Student: The target is a DUF3658 domain-containing protein from Bacillales.

Target sequence: MQAVNENYYDDLIVRTAHKLHAKQKEKEFIKSGRIIGDVYGQIDTSVGDAFLEYRLRSLVYEGVFEIKGIPKGMRYYSVKLK

Starting nanobody, numbered straight along the chain: QVQLVESGGGLVQAGDSLRLSCAASGRTIRGQTMGWFRQALGKEREFVAVISGSDGDTYYTDSVKGRFTISRDNAKNTVYLQMNSLKPEDTAVYYCARTGPFYDYDDYGASRVKYWGQGTQVTVSS

Structure prediction before any mutation:
């Protein structure tokens, strides 16, 4: 895979979050590392986890996800689809 | 393609130190979570240490905390494991790995590893 648009993986992040929410009895915050880890497992490793986290944070900024915690690193915050 | 080549293993005495190196080729390790695993004879491969690609944070299995330090040099495309105060129970083949992000998720294990090195033997005699 050569260069792609920077938001190329955004849909996969959102779809992965939807799948994880569907497993919950009630919609709850999901650890950011769980979403990024599951996305990472589904793709060829042309991008790293730092880039995927950057995209997740961008989606939080854009209002796609609600955030709980401090985005200091993937261990410290959780997200929930709005 | 990523290739990982470990070096620095050997035969040492209890209490000694060793530094393992993992040279990566094919792709940069910058922004990638990297880790070390080990496999003792007759046992399953177990997690030892990981260093996050996104923030540089580190995490260790309990038996090595305070004795082992994982580090990285992105310019040299290399990951290190400094092993101090070695014990006979540290005897194992040590594997470098490119893995998914580490977290409180109960699967720190091999299932998240995308690429393994070939391994380097560490033997600690009493």
């Amino acid at each position: 895979m050569q260069a792609v648009n920077e938001n190329y993986y955004d849909d996969l992040i959102v779809r992965t979050a939807h799948k994880l929410h569907a497993k919950q009895k009630e919609k709850e915050f999901i650890k950011s590392g769980r979403i990024i880890g599951d996305v990472y497992g589904q793709i060829d490793t042309s991008v790293g986890d730092a880039f995927l986290e950057y995209r997740l944070r961008s989606l939080v900024y854009e209002g796609v996800f609600e955030i709980k915690g401090i985005p200091k690193g993937m261990r410290y915050y959780s997200v929930k689809l709005k | 393609q990523v290739q990982l080549v470990e070096s620095g293993g050997g035969l040492v005495q209890a209490g000694d130190s060793l530094r393992l190196s993992c040279a990566a080729s094919g792709r940069t390790i910058r922004g990638q979570t990297m880790g070390w695993f080990r496999q003792a004879l007759g046992k399953e491969r177990e997690f030892v240490a990981v260093i996050s690609g996104s923030d540089g944070d580190t995490y260790y299995t309990d038996s090595v905390k305070g004795r082992f330090t994982i580090s990285r040099d992105n310019a040299k495309n290399t990951v290190y494991l400094q092993m101090n105060s070695l014990k006979p129970e540290d005897t194992a083949v040590y594997y470098c790995a490119r893995t998914g992000p580490f977290y409180d998720y109960d699967d720190y294990g091999a299932s998240r590893v995308k690429y393994w090195g070939q391994g380097t033997q560490v033997t600690v005699s009493s």

Structures and outcomes alike are computed, the outcomes resting on a model's interface score, and nothing here is measured. The first step takes the starting design as the parent and makes one substitution in CDR3, G100K. What does it do?

Tutor: In the parent, G100 only grazes the target's Y40. With lysine there, the modelled interaction gets weaker, so the parent stays. The model doesn't place K100 reliably, so its new contacts can't be read. Perhaps a long, charged side chain is hard to accommodate where glycine had none.

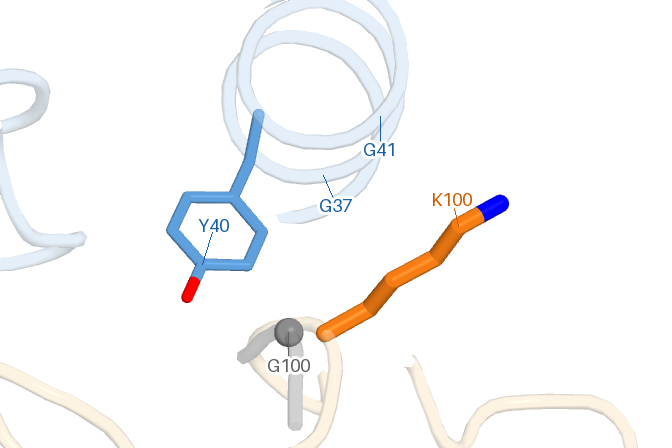
G100K, with the old side chain gray, the new one orange and the target's G37, Y40 and G41 blue. The close-ups each come from a single predicted structure, whose polar contacts are dashed; the text counts only contacts that most of the models share.

Student: The next step joins Q32D in CDR1 with Y105D and R112F in CDR3. What were those residues doing?

Tutor: Q32 lightly touches the target's Y40, V47, G48 and D49, and Y105 has no steady contact. R112 does more: it packs against G37, hydrogen-bonds to that residue's backbone and forms a salt bridge with D38, though it also sits near the like-charged R34. The score hardly moves, and the parent is kept. F112 keeps only the packing on G37, while D32 lies close to the target's D49, acid near acid. Elsewhere, K114 loses its contacts with Y40, while R27 and R98 gain hydrogen bonds to the backbone of S46 and V47. Gains and losses may roughly cancel.

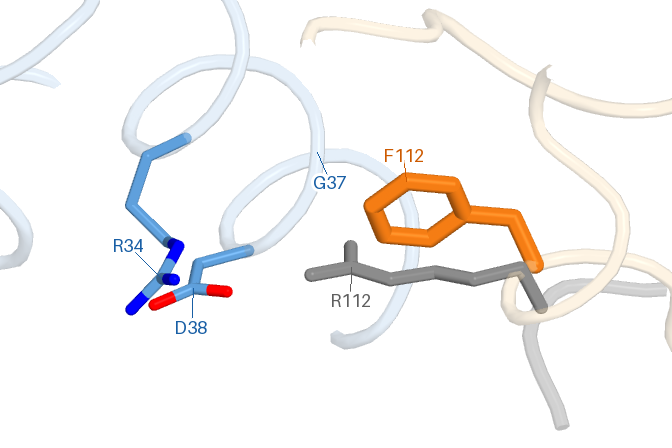
R112F, with the target's R34, G37 and D38.

Student: Now F102L + Y105F + Y115V, all in CDR3, on the same parent?

Tutor: F102 and Y105 have no steady contact in this parent, and Y115 just brushes the target's T45. Predicted affinity is essentially unchanged, so the parent stays. None of the three new side chains makes a steady contact either, which fits so flat a result.

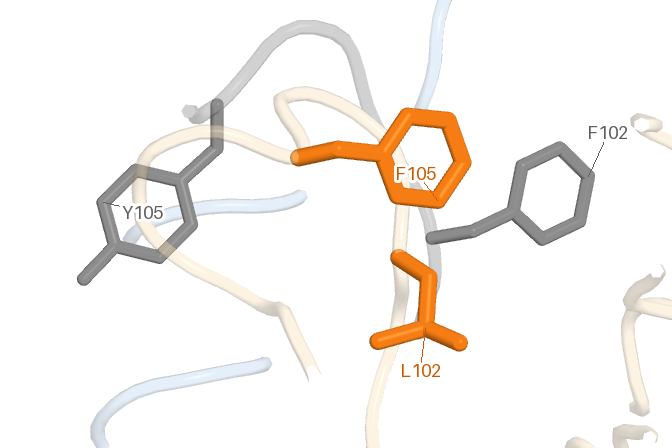
F102L and Y105F, with the old binder laid onto the new pose; no target residue is close enough to be drawn.

Student: What about a single substitution in CDR2, G53S?

Tutor: G53 lightly touches the target's D49 and A50. The change is predicted to strengthen binding, and G53S is carried into the new parent. S53 hydrogen-bonds to D49 and packs against A50, taking over from its neighbour S54, which lets go of A50. The likely reason is that serine brings a small polar group to an acidic residue, where glycine has no side chain to offer.

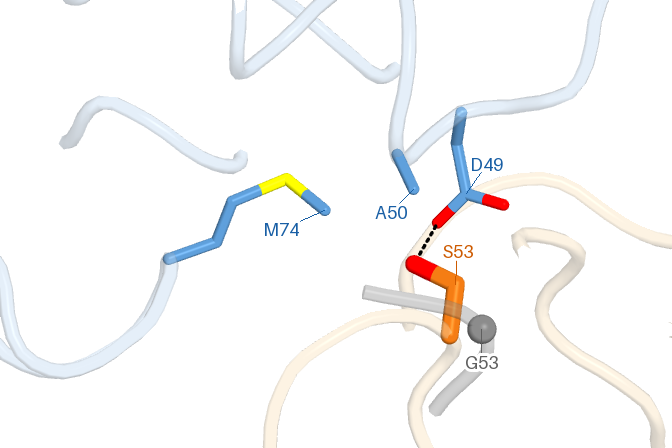
G53S, with the target's D49, A50 and M74.

Student: Then S53G + D57S + Y105S, which takes position 53 back to glycine?

Tutor: S53 holds D49 and A50, as we just saw. D57, also in CDR2, forms a salt bridge with the target's R75, packs on it and hydrogen-bonds to Y76. Y105 has no steady contact. The triple change is inferior by the score, and the parent stands. The model gives no dependable placement for the new residues, but uncharged S57 cannot form a salt bridge with R75, and G53 has no side chain to bond with D49. Either loss could contribute, and the step doesn't separate them.

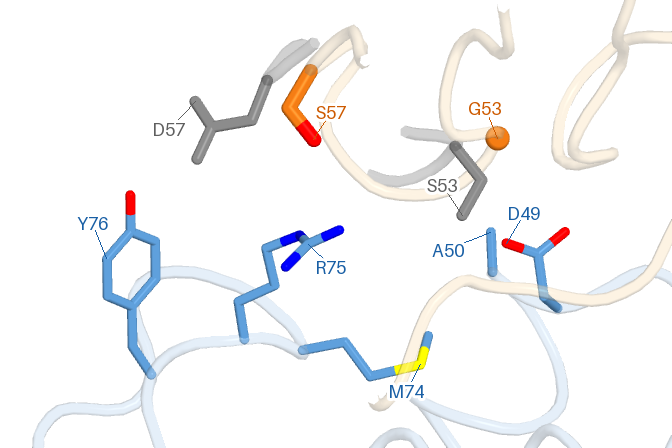
S53G and D57S, with the target's D49, A50, M74, R75 and Y76.

Student: The next step brings G100K back, this time with R30S and Q32H in CDR1. What does the parent have there?

Tutor: R30 has no steady contact, Q32 hydrogen-bonds to the target's Y40, and G100 barely reaches Y40. This combination is expected to enhance affinity, and all three substitutions pass into the new parent. H32 keeps the bond to Y40 and also packs on Y40, T45 and G48, while K100 now rests on G37. R112 loses its salt bridge with D38. Histidine's ring probably offers more packing surface than glutamine. G100K was unfavorable by itself in the starting design, so its effect may depend on its surroundings, and no single change can claim the gain.

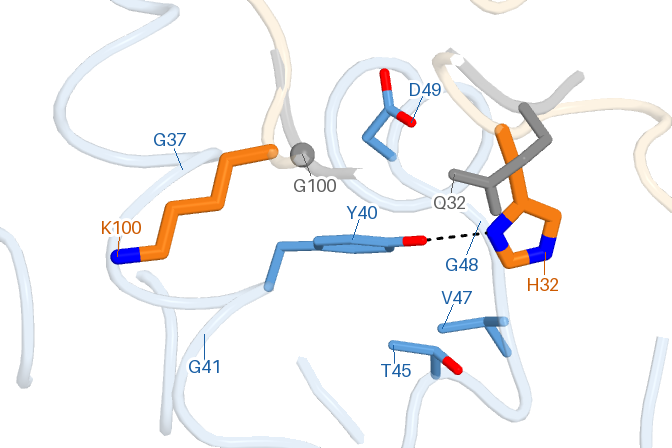
Q32H and G100K, with the target's G37, Y40, G41, T45, V47, G48 and D49.

Student: On that parent, G56D in CDR2 + Y105L + R112F + Y115I in CDR3?

Tutor: Of these, only Y115 is well engaged: it hydrogen-bonds to the target's T45 and to the backbone of D44, and packs on T45. Y105 grazes R75, while G56 and R112 have no steady contact. The score shows a predicted gain, and all four enter the parent. Yet I115 touches T45 only lightly, L105 still just grazes R75, and D56 and F112 reach nothing steadily. The contacts don't explain the improvement.

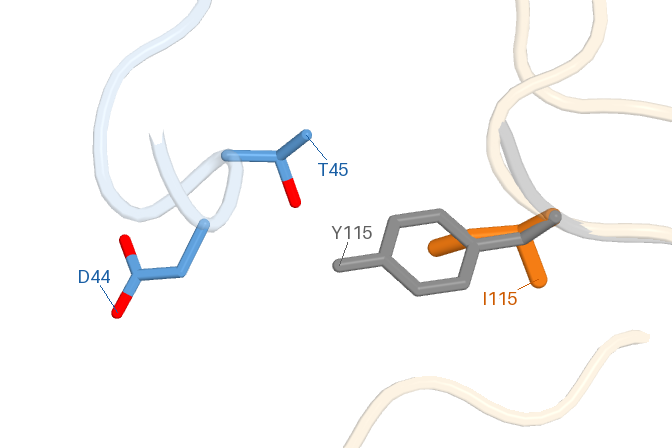
Y115I, with the target's D44 and T45.

Student: Four more: D55R + D57E in CDR2, K100T + D104E in CDR3?

Tutor: D55 has no steady contact. D57 has its salt bridge with R75 and its bond to Y76, K100 packs on G37 and Y40, and D104 forms a salt bridge with the target's K31. The modelled interaction becomes far weaker, so the parent remains. E104 keeps the bridge to K31, but E57 loses the one to R75 and only packs on Y76. T100 keeps Y40 but not G37. R55 lands near the target's R57 and K72, so positive charge crowding positive charge may be part of the trouble.

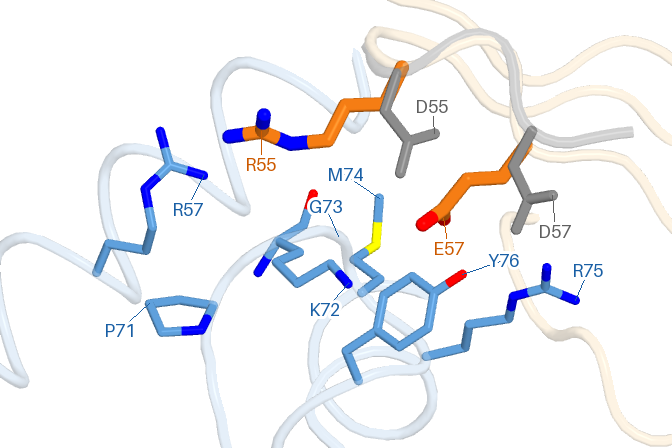
D55R and D57E, with the target's R57, P71, K72, G73, M74, R75 and Y76.

Student: And H32Q + S53G + K100Y?

Tutor: In the parent, H32 bonds to Y40 and packs on Y40, T45 and G48. S53 holds D49 and A50, and K100 lies on G37 and Y40. Together the changes bring a large predicted loss, and the parent is unchanged. No new contact can be read with any trust. Two of the changes restore starting residues, so losing the histidine ring and the serine's polar group may both matter, but their shares are unknown.

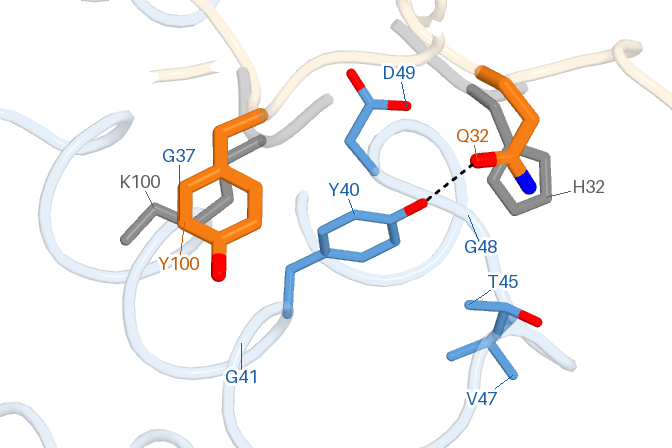
H32Q and K100Y, with the target's G37, Y40, G41, T45, V47, G48 and D49.

Student: What if only T33 in CDR1 changes, as T33R?

Tutor: T33 hydrogen-bonds to the target's D49. Arginine is predicted to weaken binding severely, and the parent stays. Its charge should suit an acidic partner, so size is the likelier problem, though the model gives no reliable position for R33.

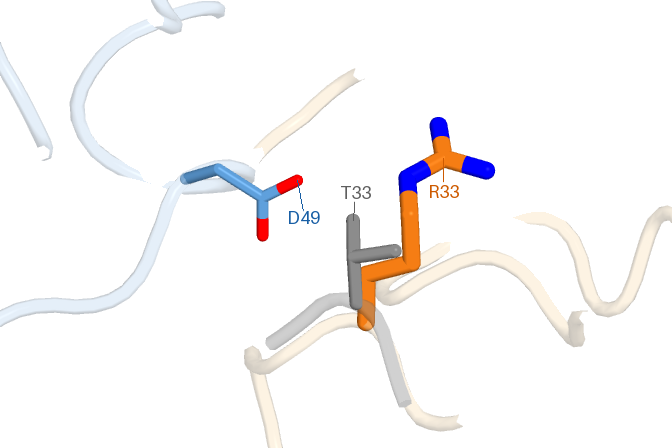
T33R, with the target's D49.

Student: Next, R27F in CDR1 + Y103G + I115K in CDR3?

Tutor: R27 packs on the target's S46 and hydrogen-bonds to the backbone of T45. Y103 packs on K31, G33 and R34, and I115 only brushes T45. By the score the variant is far inferior, leaving the parent in place. F27 and K115 make no steady contact, and G103 retains only traces of the tyrosine's. K114 also lets go of G41. Losing the aromatic ring at 103 and the polar reach at 27 are both plausible causes.

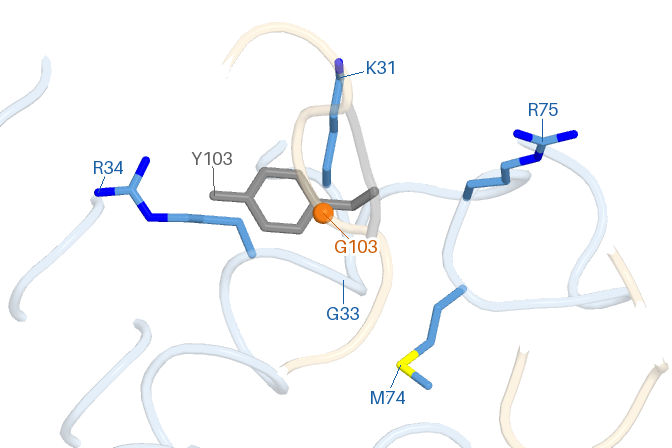
Y103G, with the target's K31, G33, R34, M74 and R75.

Student: T33K + P101E + K114M?

Tutor: T33 again bonds to D49. P101 packs on I36, G37, D49 and M74, while K114 hydrogen-bonds to the backbone of Y40, G41 and I43 and packs on Y40 and G41. Affinity is expected to fall sharply, and the parent holds. The new contacts are too uncertain to read. E101 would bring negative charge beside the target's D49, and M114 can't replace lysine's hydrogen bonds, so several faults may add up.

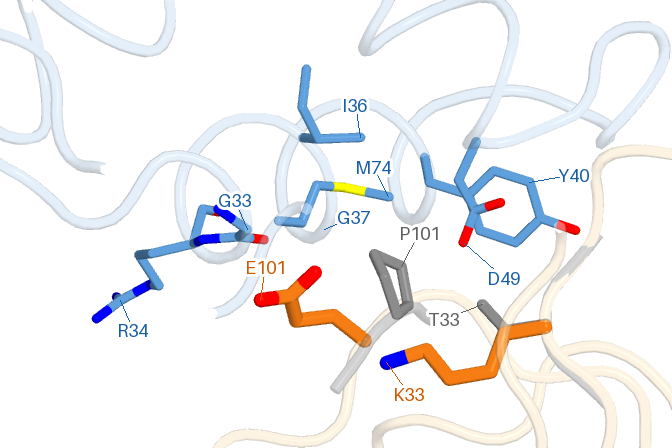
T33K and P101E, with the variant laid onto the earlier design's pose and the target's G33, R34, I36, G37, Y40, D49 and M74.

Student: R27N + T33P + S53L + Y103L?

Tutor: All four parent residues are engaged: R27 with T45 and S46, T33 with D49, S53 with D49 and A50, and Y103 with K31, G33 and R34. The prediction is a heavy loss, so the parent is retained. The model can't settle the new side chains. P33 and L53 have no side-chain polar group for D49, a likely weakness, but the step can't isolate it.

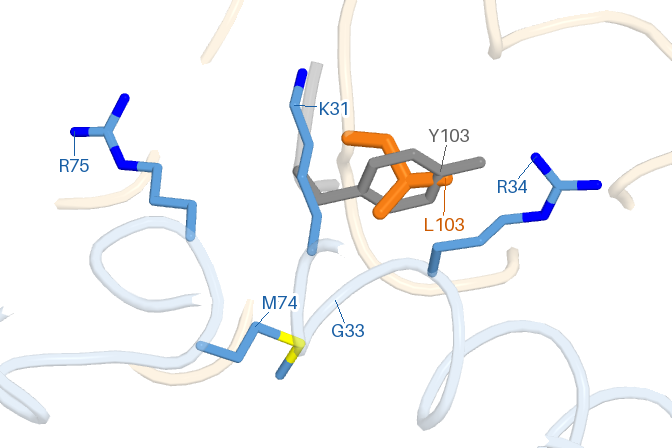
Y103L, with the target's K31, G33, R34, M74 and R75.

Student: S53F alone?

Tutor: S53 has its hydrogen bond to D49 and its packing on A50. Phenylalanine makes the modelled interaction much weaker, and the parent stays. F53 does pack, on D49, A50 and M74, but the hydrogen bond is gone, F102 loses R75 and Y103 loses K31. More surface doesn't compensate here, perhaps because so large a ring disturbs its surroundings.

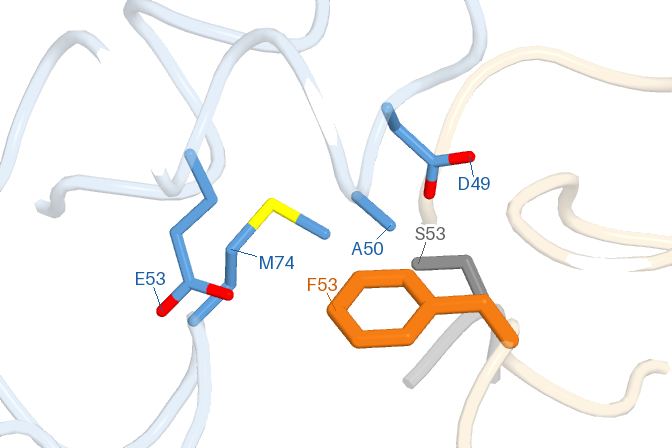
S53F, with the target's D49, A50, E53 and M74.

Student: D55Y in CDR2, with P101S + Y103P in CDR3?

Tutor: D55 has no steady contact, P101 packs on I36, G37, D49 and M74, and Y103 packs on K31, G33 and R34. The result is far inferior by the score, and the parent is kept. Y55 gains packing on K72 and G73, and S101 hydrogen-bonds to the backbone of G33, but P103 touches nothing steadily and D57 loses its salt bridge with R75. The new contacts probably don't repay the lost packing.

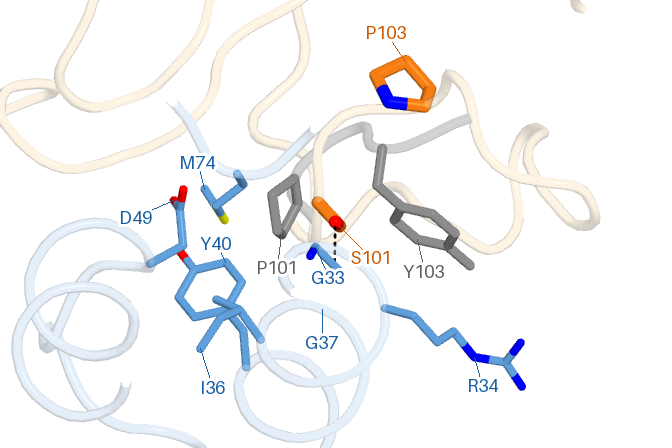
P101S and Y103P, with the target's G33, R34, I36, G37, Y40, D49 and M74.

Student: And H32D by itself?

Tutor: H32 bonds to Y40 and packs on Y40, T45 and G48. Aspartate brings a large predicted loss, so the parent stands. D32 only skims G48 and D49. R98 picks up contacts with Y40 and T45, but K100 loses G37 and D104 loses its salt bridge with K31. Likely reasons are the missing ring and an acid placed near the target's D49.

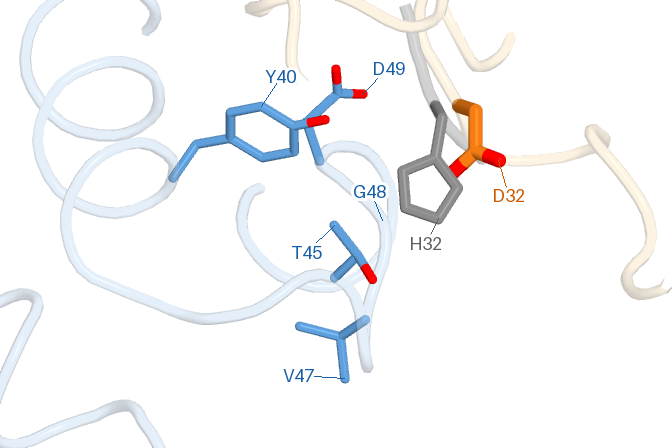
H32D, with the target's Y40, T45, V47, G48 and D49.

Student: So which design is best overall?

Tutor: The parent from the G56D + Y105L + R112F + Y115I step, which also carries G53S, R30S, Q32H and G100K. It is predicted to be far superior to the start, though the model is only moderately sure of its interface.

Final design: QVQLVESGGGLVQAGDSLRLSCAASGRTISGHTMGWFRQALGKEREFVAVISSSDDDTYYTDSVKGRFTISRDNAKNTVYLQMNSLKPEDTAVYYCARTKPFYDLDDYGASFVKIWGQGTQVTVSS

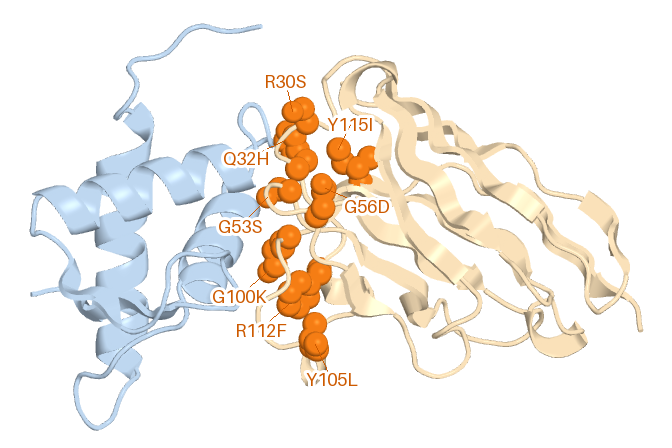
The whole final complex, target pale blue and binder pale orange, with side chains that differ from the start as orange spheres.

Student: What does this target want from a binder?

Tutor: The predictions favor small polar side chains facing the target's D49: threonine at 33 and serine at 53. Arginine at 33 and phenylalanine at 53 each fail alone, so avoid bulk there. At 32 they favor histidine, which can both bond and pack around Y40, T45 and G48; aspartate fares badly in its place.

Other lessons are less certain because the changes came in groups. Aspartate at 57 suits R75, and neither serine nor glutamate appeared in a successful combination. Proline at 101 and tyrosine at 103 seem worth keeping for packing, as do arginine at 27 and lysine at 114 for hydrogen bonds to the target's backbone. Aspartate at 104 pairs with K31, and glutamate can keep that pairing. Lysine at 100 is favored only alongside the other changes, since alone it hurt the starting design. Positions 105 and 112 look more tolerant, having little steady contact in the final design. Above all, the predictions warn against trading a well-matched polar contact for sheer size, or setting like charges face to face.